The binder covers a surface of hydroxymyristoyl-ACP dehydratase from Acidihalobacter formed by an exposed strand edge, an adjacent helix with both nonpolar and acidic side chains, and neighboring loops. The structures and effects described here all come from computation, and none is measured.

Target sequence: MNQPGFNIPPSHPALTGHFPGEPIVPGVVILDEVIAAASAAWPELRISGVRTAKFHTPLKPDEACRIEFECTPTGQLRFAARHGDTLVAEGSLAVADDDA

Starting design, a 77-residue minibinder: GYYTIPNLRFERVPLDPKYPYGSLVIRPDDDDHYLFTRYLERDGEARRLTARVSKKEFEKNPPLIMRAFGPANVEIQ

In silico complex, binder last:
């Protein structure tokens, strides 16, 4: 219960045609899950996107992921998504400072 | 690493029947770049994810870029 995560079911609409015989979760679907988890954890942040994301391992449907967030000393919000001990994706979210 | 997505923009947008859930729109941005825009739905909210993709990098390995954005209802403009 204590850590955000996600699981993409095989029926997920974004998997259609990606790829026949070898379903792989698109990276932008993973990033949307990460953004949703960050928005839930920090409802007052205005997340405007992803500064960069590196994808290390393909993610298949029903491979549950955990998401870990870290706010760096420079104020960047980083994330890491893992299936078990395997790093699937990591990167930095873009947060709009609006009028700061 | 398998691949990198730099500088992805995320927006919450009203649902638009022209761009149903799962759409991918690819269009020229300038002489050297495409804009890849993926539309997703979450809890009745439309979400738009846009990346500026180098034409050179896309032509070098199109399947890799398509792994990032997925293929459903692809529209090239």

The binder's first two strands form backbone hydrogen bonds along the target from Ser48 to Phe55. Binder Arg42 and Arg47 form salt bridges with target Asp32, and binder residues 66 to 69 lie against target His18, Gly27 and Val28. All substitutions are in the binder.

## Trial 1: R67M

Arg67, in the binder's second helix, hydrogen-bonds through its backbone to target His18 and Gly27. After R67M, the binder is predicted to hold the target more tightly than the starting design does, and the substitution is kept. Met67 preserves both bonds and adds contact with target Phe19, Ile24 and Pro58, a nonpolar patch that probably suits an uncharged side chain better.

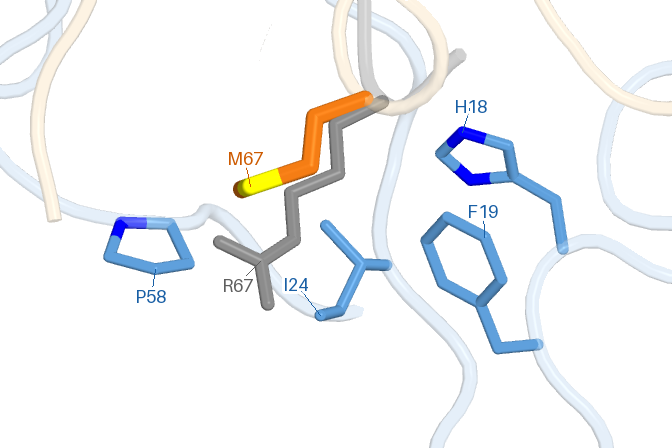
R67M beside target His18, Phe19, Ile24 and Pro58, with the old side chain in gray, the new one in orange and target residues in blue. Dashes in these pictures mark polar contacts in a single prediction; a bond that most other predictions lack is treated as absent in the text.

## Trial 2: L8V + R9S + L40Y

In the binder's second strand, Leu8 rests against target Leu31 and Val50, while Arg9 grazes Ser48 and Gly49. Leu40, in the fourth strand, contacts target Val29 and Asp32. The predicted result is greatly reduced binding. No reliable arrangement of the complex emerges, so contacts cannot identify the cause.

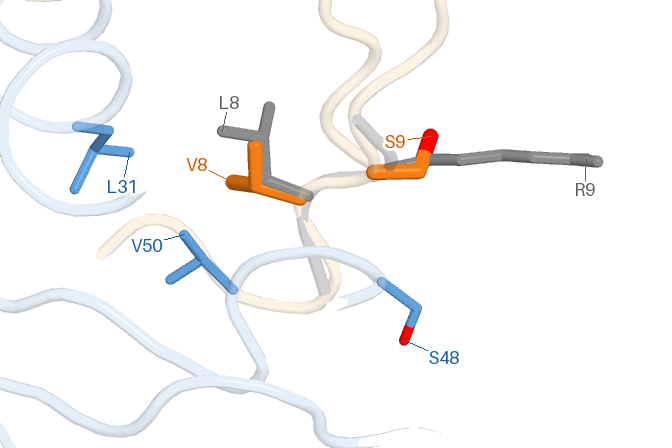
L8V and R9S with target Leu31, Ser48 and Val50.

## Trial 3: Y3D + I5S + Y21H

Tyr3 and Ile5, in the binder's first strand, pack against target Phe55 and pair with the target backbone; Tyr3 also hydrogen-bonds to Gly27. Loop residue Tyr21 touches target Pro13. Predicted engagement of the target wanes. His21 retains its contact, but Asp3 reaches only target Lys54, Ser5 skims Thr52, and strand pairing is lost at binder positions 3, 5 and 7. Small polar side chains plausibly leave this strand poorly anchored, although no substitution is isolated.

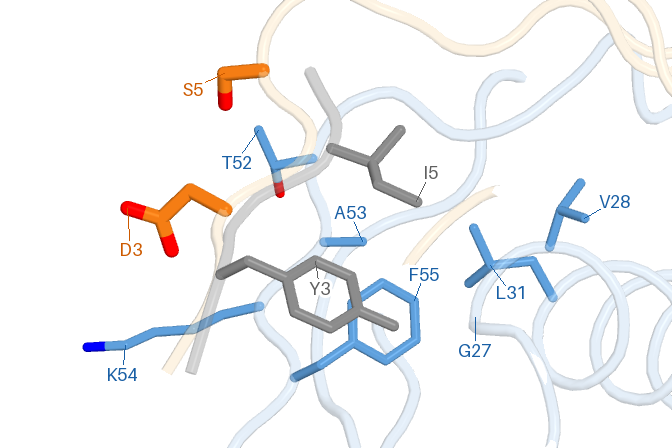
Y3D and I5S near target Gly27, Thr52, Lys54 and Phe55.

## Trial 4: P71S

Binder loop residue Pro71 lightly contacts target Thr16 and His18. P71S leaves predicted binding about the same and is not kept. Ser71 hydrogen-bonds to the backbone of target Gly17, while binder Met67 loses its bond to His18, changes that may offset each other.

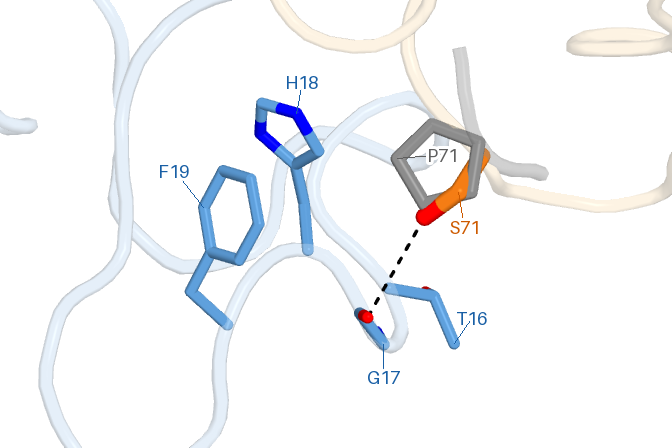
P71S beside target Thr16, Gly17, His18 and Phe19.

## Trial 5: L8R + R47Q + A68I

Binder Leu8 contacts target Leu31 and Val50, Arg47 in the fifth strand forms a salt bridge with Asp32, and helical Ala68 bonds to the backbone of Gly27 and Val28. The variant is predicted to hold the target far more loosely than the best design so far. Ile68 keeps its bonds and reaches target Phe55, but Arg8 and Gln47 make only glancing contacts, and both binder Asn7 and Arg8 lack bonds to target Val50. Placing a charge at a nonpolar site and removing a salt bridge could both contribute.

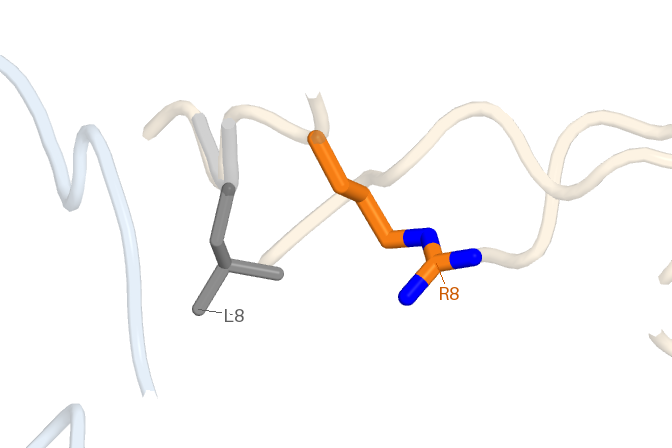
L8R, with the old binder laid onto the new pose and no target residue close enough to draw.

## Trial 6: F10L

Phe10, in the binder's second strand, lies against target Ile35 and pairs with the backbone of Ser48. The computed verdict on F10L is reduced binding. Leu10 keeps both interactions, so the contacts do not explain the loss; the larger aromatic ring may fill the site better.

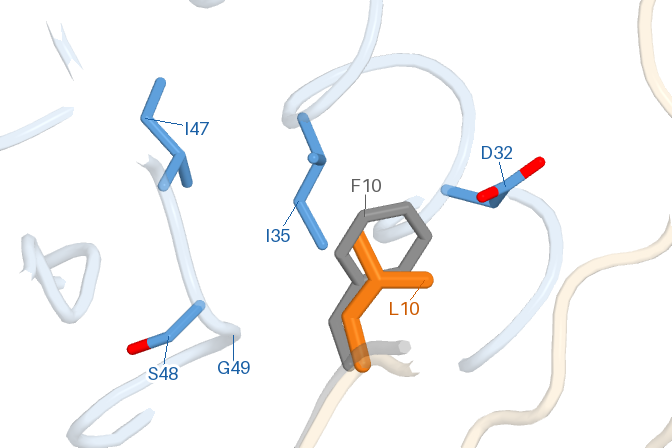
F10L among target Asp32, Ile35, Ile47 and Ser48.

## Trial 7: L8V

Binder Leu8, which touches target Leu31 and Val50 and bonds to the latter's backbone, is now replaced alone. Predicted engagement persists essentially unchanged, and Leu8 is retained. Val8 loses target Leu31 but keeps both interactions with Val50, suggesting that a smaller nonpolar residue suffices. The loss in trial 2 therefore appears to involve R9S, L40Y or the combination.

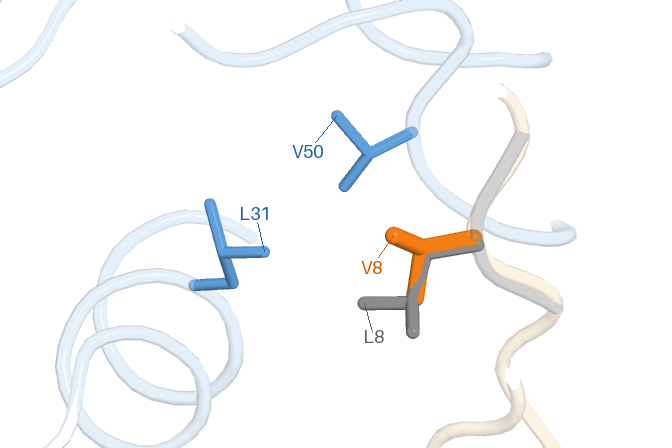
L8V beside target Leu31 and Val50.

## Trial 8: T50S + A68R + P71S

Thr50, in the binder's fifth strand, has no steady target contact. Binder Ala68 bonds to the backbone of target Gly27 and Val28, and Pro71 brushes Thr16 and His18. Together, the substitutions render the binder more potent in predicted binding, and all three are carried forward.

The new side chains add little direct contact. Elsewhere, binder Ile5 gains target Gly27 and Leu31, and Leu49 gains Asp32, while Leu40 loses Val29 and Met67 its bond to His18. A subtle repositioning may be responsible. P71S alone is neutral, but the gain cannot be assigned to either other substitution.

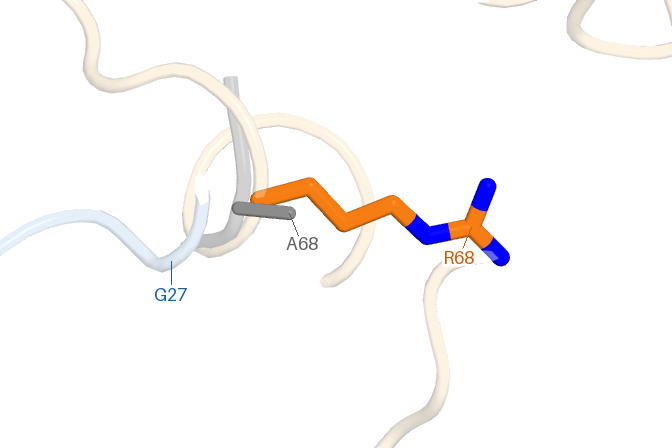
A68R beside target Gly27.

## Trial 9: L8Q + G70S

Binder Leu8 now packs among target Val28, Leu31 and Val50, and loop residue Gly70 lies near Ala14, His18 and Pro26. The variant's predicted hold is much looser than that of the best design so far. Ser70 contacts target His18, but Gln8 keeps only its backbone bond, and binder Tyr3 and Ile5 both lose Gly27. A polar amide probably fits the nonpolar cluster poorly, though G70S may share responsibility.

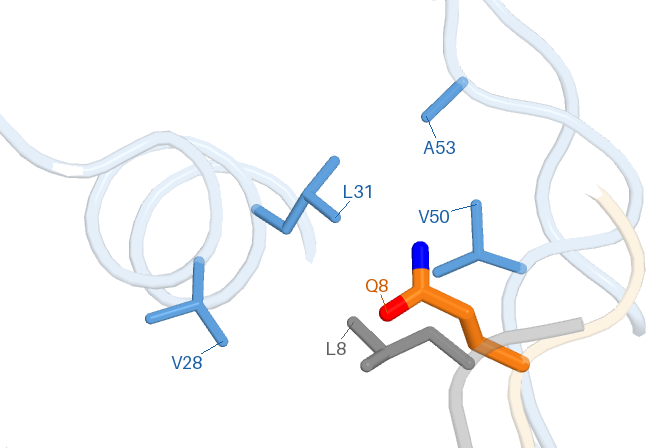
L8Q among target Val28, Leu31, Val50 and Ala53.

## Trial 10: P6K

Pro6, in the binder's first strand, only skirts target Val50, Arg51 and Thr52. Predicted binding is unchanged, and P6K is not adopted. Lys6 is equally peripheral, which may explain the tolerance. New bonds between binder Ser71 and target His18 bring no evident benefit.

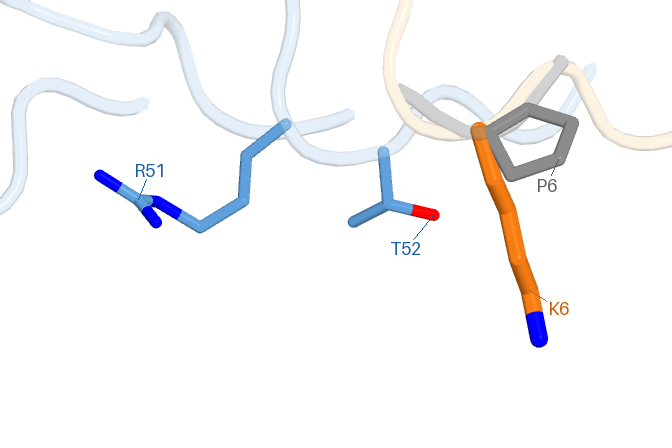
P6K near target Arg51 and Thr52.

## Trial 11: F10L

The substitution of trial 6 recurs in the updated design, where binder Phe10 still contacts target Ile35 and Ser48. Modelled engagement again declines. Leu10 preserves both interactions, while binder Ala72 loses target Ala14 and Arg38 gains it. The same result in two backgrounds supports a preference for the larger ring.

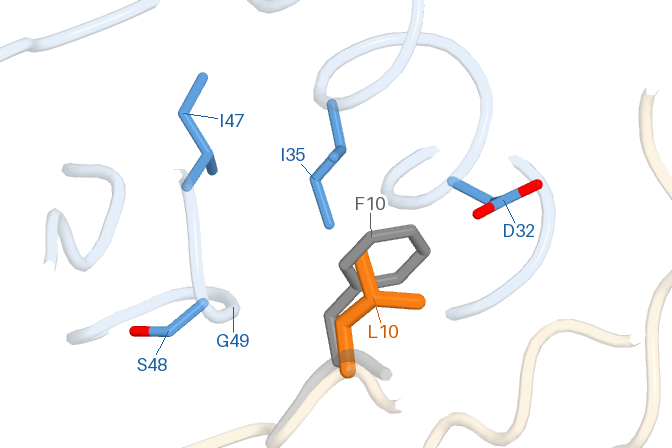
F10L in the updated design, with target Asp32, Ile35 and Ser48.

## Trial 12: F10E

The same binder phenylalanine, next to target Ile35, becomes glutamate. F10E renders the binder far less potent in predicted binding, and no dependable complex is obtained. A carboxylate would likely be unfavorable against nonpolar Ile35 and near the target's acidic Asp32.

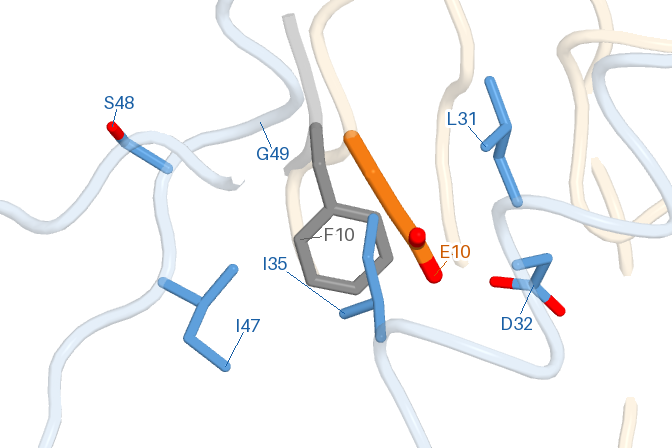
F10E laid onto the earlier design's pose, with target Leu31, Asp32, Ile35 and Ser48.

## Trial 13: Y2L + Y3M + S71Y

Binder Tyr2 lies against target His56 and Pro58, and Tyr3 contacts Phe55 and hydrogen-bonds to Gly27; both pair with the Phe55 backbone. Binder Ser71 grazes the target's His18 loop. The variant is predicted to hold far more weakly than the best design so far, and its placement is uncertain. Losing two aromatic anchors is a plausible cause, but the bulk of Tyr71 cannot be excluded.

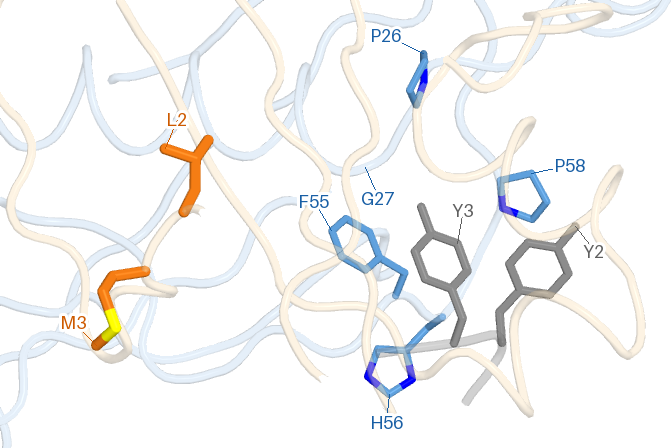
Y2L and Y3M laid onto the earlier design's pose, with target Gly27, Phe55, His56 and Pro58.

## Trial 14: I5M

Binder Ile5 contacts target Gly27, Leu31 and Phe55 and pairs with the backbone of Ala53. The computed outcome is similar binding, and Ile5 stays. Met5 keeps only the Leu31 contact and the backbone bond, which apparently suffice.

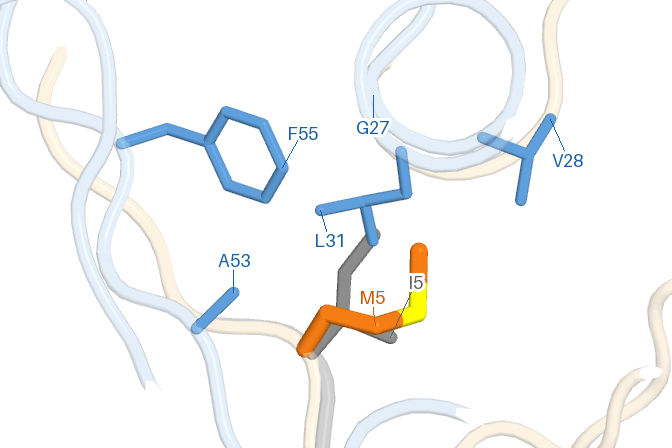
I5M among target Gly27, Leu31, Ala53 and Phe55.

## Trial 15: F69M

Binder loop residue Phe69 rests on target Val28. Predicted engagement weakens with F69M. Met69 touches the same residue, leaving the loss unexplained by contacts, although a rigid ring may cover the valine better.

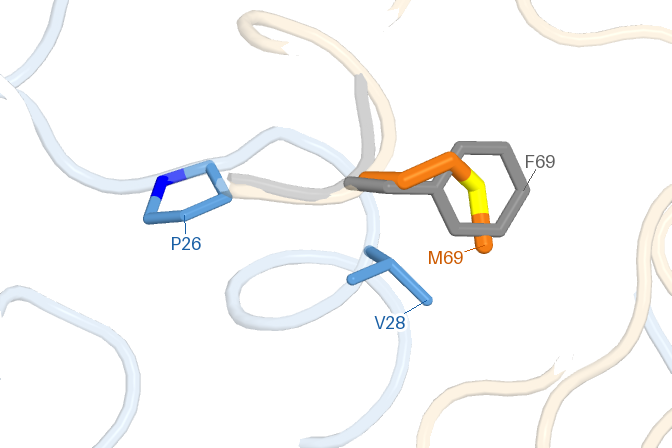
F69M beside target Pro26 and Val28.

## Trial 16: L40F + A72I + N73E

Binder Leu40 contacts target Asp32, loop residue Ala72 touches Ala14 and Thr16, and Asn73 in the sixth strand brushes Pro13. These substitutions make predicted binding much weaker. Phe40 reaches target His12, Val28 and Val29 as well as Asp32, but Ile72 has no steady contact and Glu73 only skims Thr16. Binder Ile5 also loses target Leu31. The bulkier residues may displace their neighbors, though their effects are not separated.

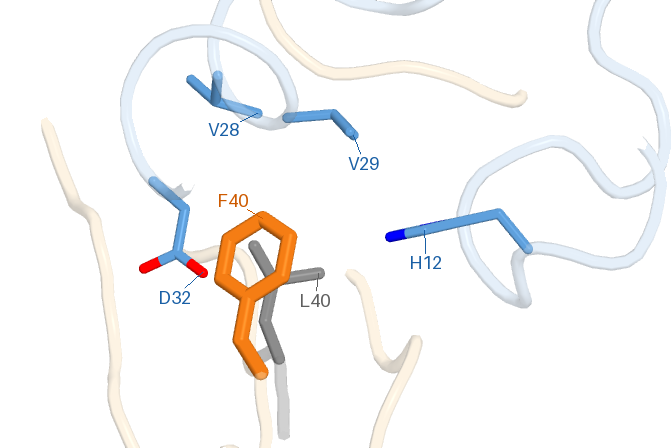
L40F among target His12, Val28, Val29 and Asp32.

## Trial 17: K18R + R38N

Binder loop residue Lys18 makes no steady target contact, and Arg38, in the fourth strand, touches target Val28. The variant is predicted to hold the target more tightly than the best design so far, and both substitutions are kept. Arg18 remains out of contact and Asn38 still touches target Val28. Binder Leu40 regains target Val29 and Phe69 forms a backbone bond to His18, while Ala72 loses Ala14. A shorter, neutral residue at 38 may let its neighbors settle, but neither substitution is tested alone.

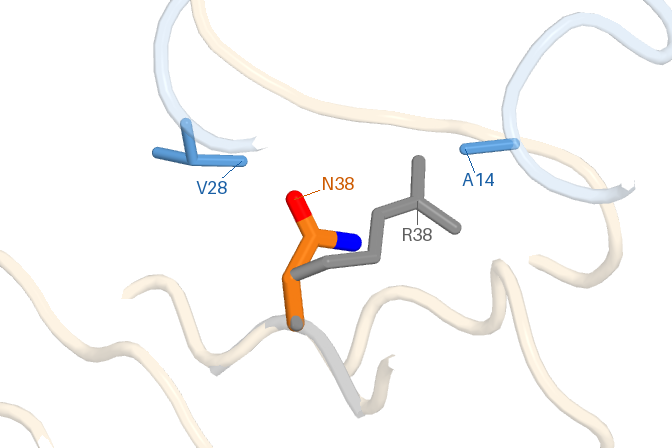
R38N beside target Ala14 and Val28.

## Final design and target preferences

The best design overall carries K18R + R38N + T50S + R67M + A68R + P71S. It is predicted to bind far better than the starting design, with a confidently modelled interface.

Final sequence: GYYTIPNLRFERVPLDPRYPYGSLVIRPDDDDHYLFTNYLERDGEARRLSARVSKKEFEKNPPLIMMRFGSANVEIQ

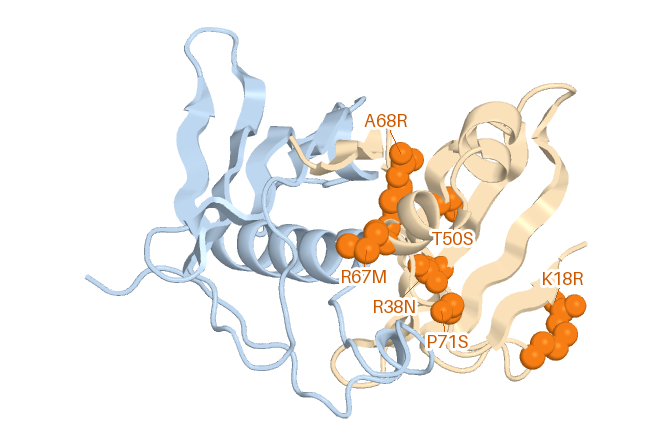
The final complex, with the target in pale blue, the binder in pale orange and side chains that differ from the start as orange spheres.

The predictions favor a binder that pairs with the target's Ser48 to Phe55 edge and supports that pairing with nonpolar side chains. Binder position 10 prefers phenylalanine against target Ile35. Positions 5 and 8, near target Leu31 and Val50, accept methionine and valine respectively, and the tyrosines at 2 and 3 appear worth retaining around target Phe55.

Beside the target's loops, the predictions favor methionine at binder position 67, against target Phe19 and Ile24, and phenylalanine at 69, against Val28. Binder Arg42 and Arg47 complement the acidic patch at target Asp32 and Glu33, although neither is tested alone.

The clearest change to avoid is an acidic residue at binder position 10. Polar replacements at 3, 5 and 8 and aromatic residues at 40 also accompany weaker predicted binding, but that evidence comes only from combined substitutions.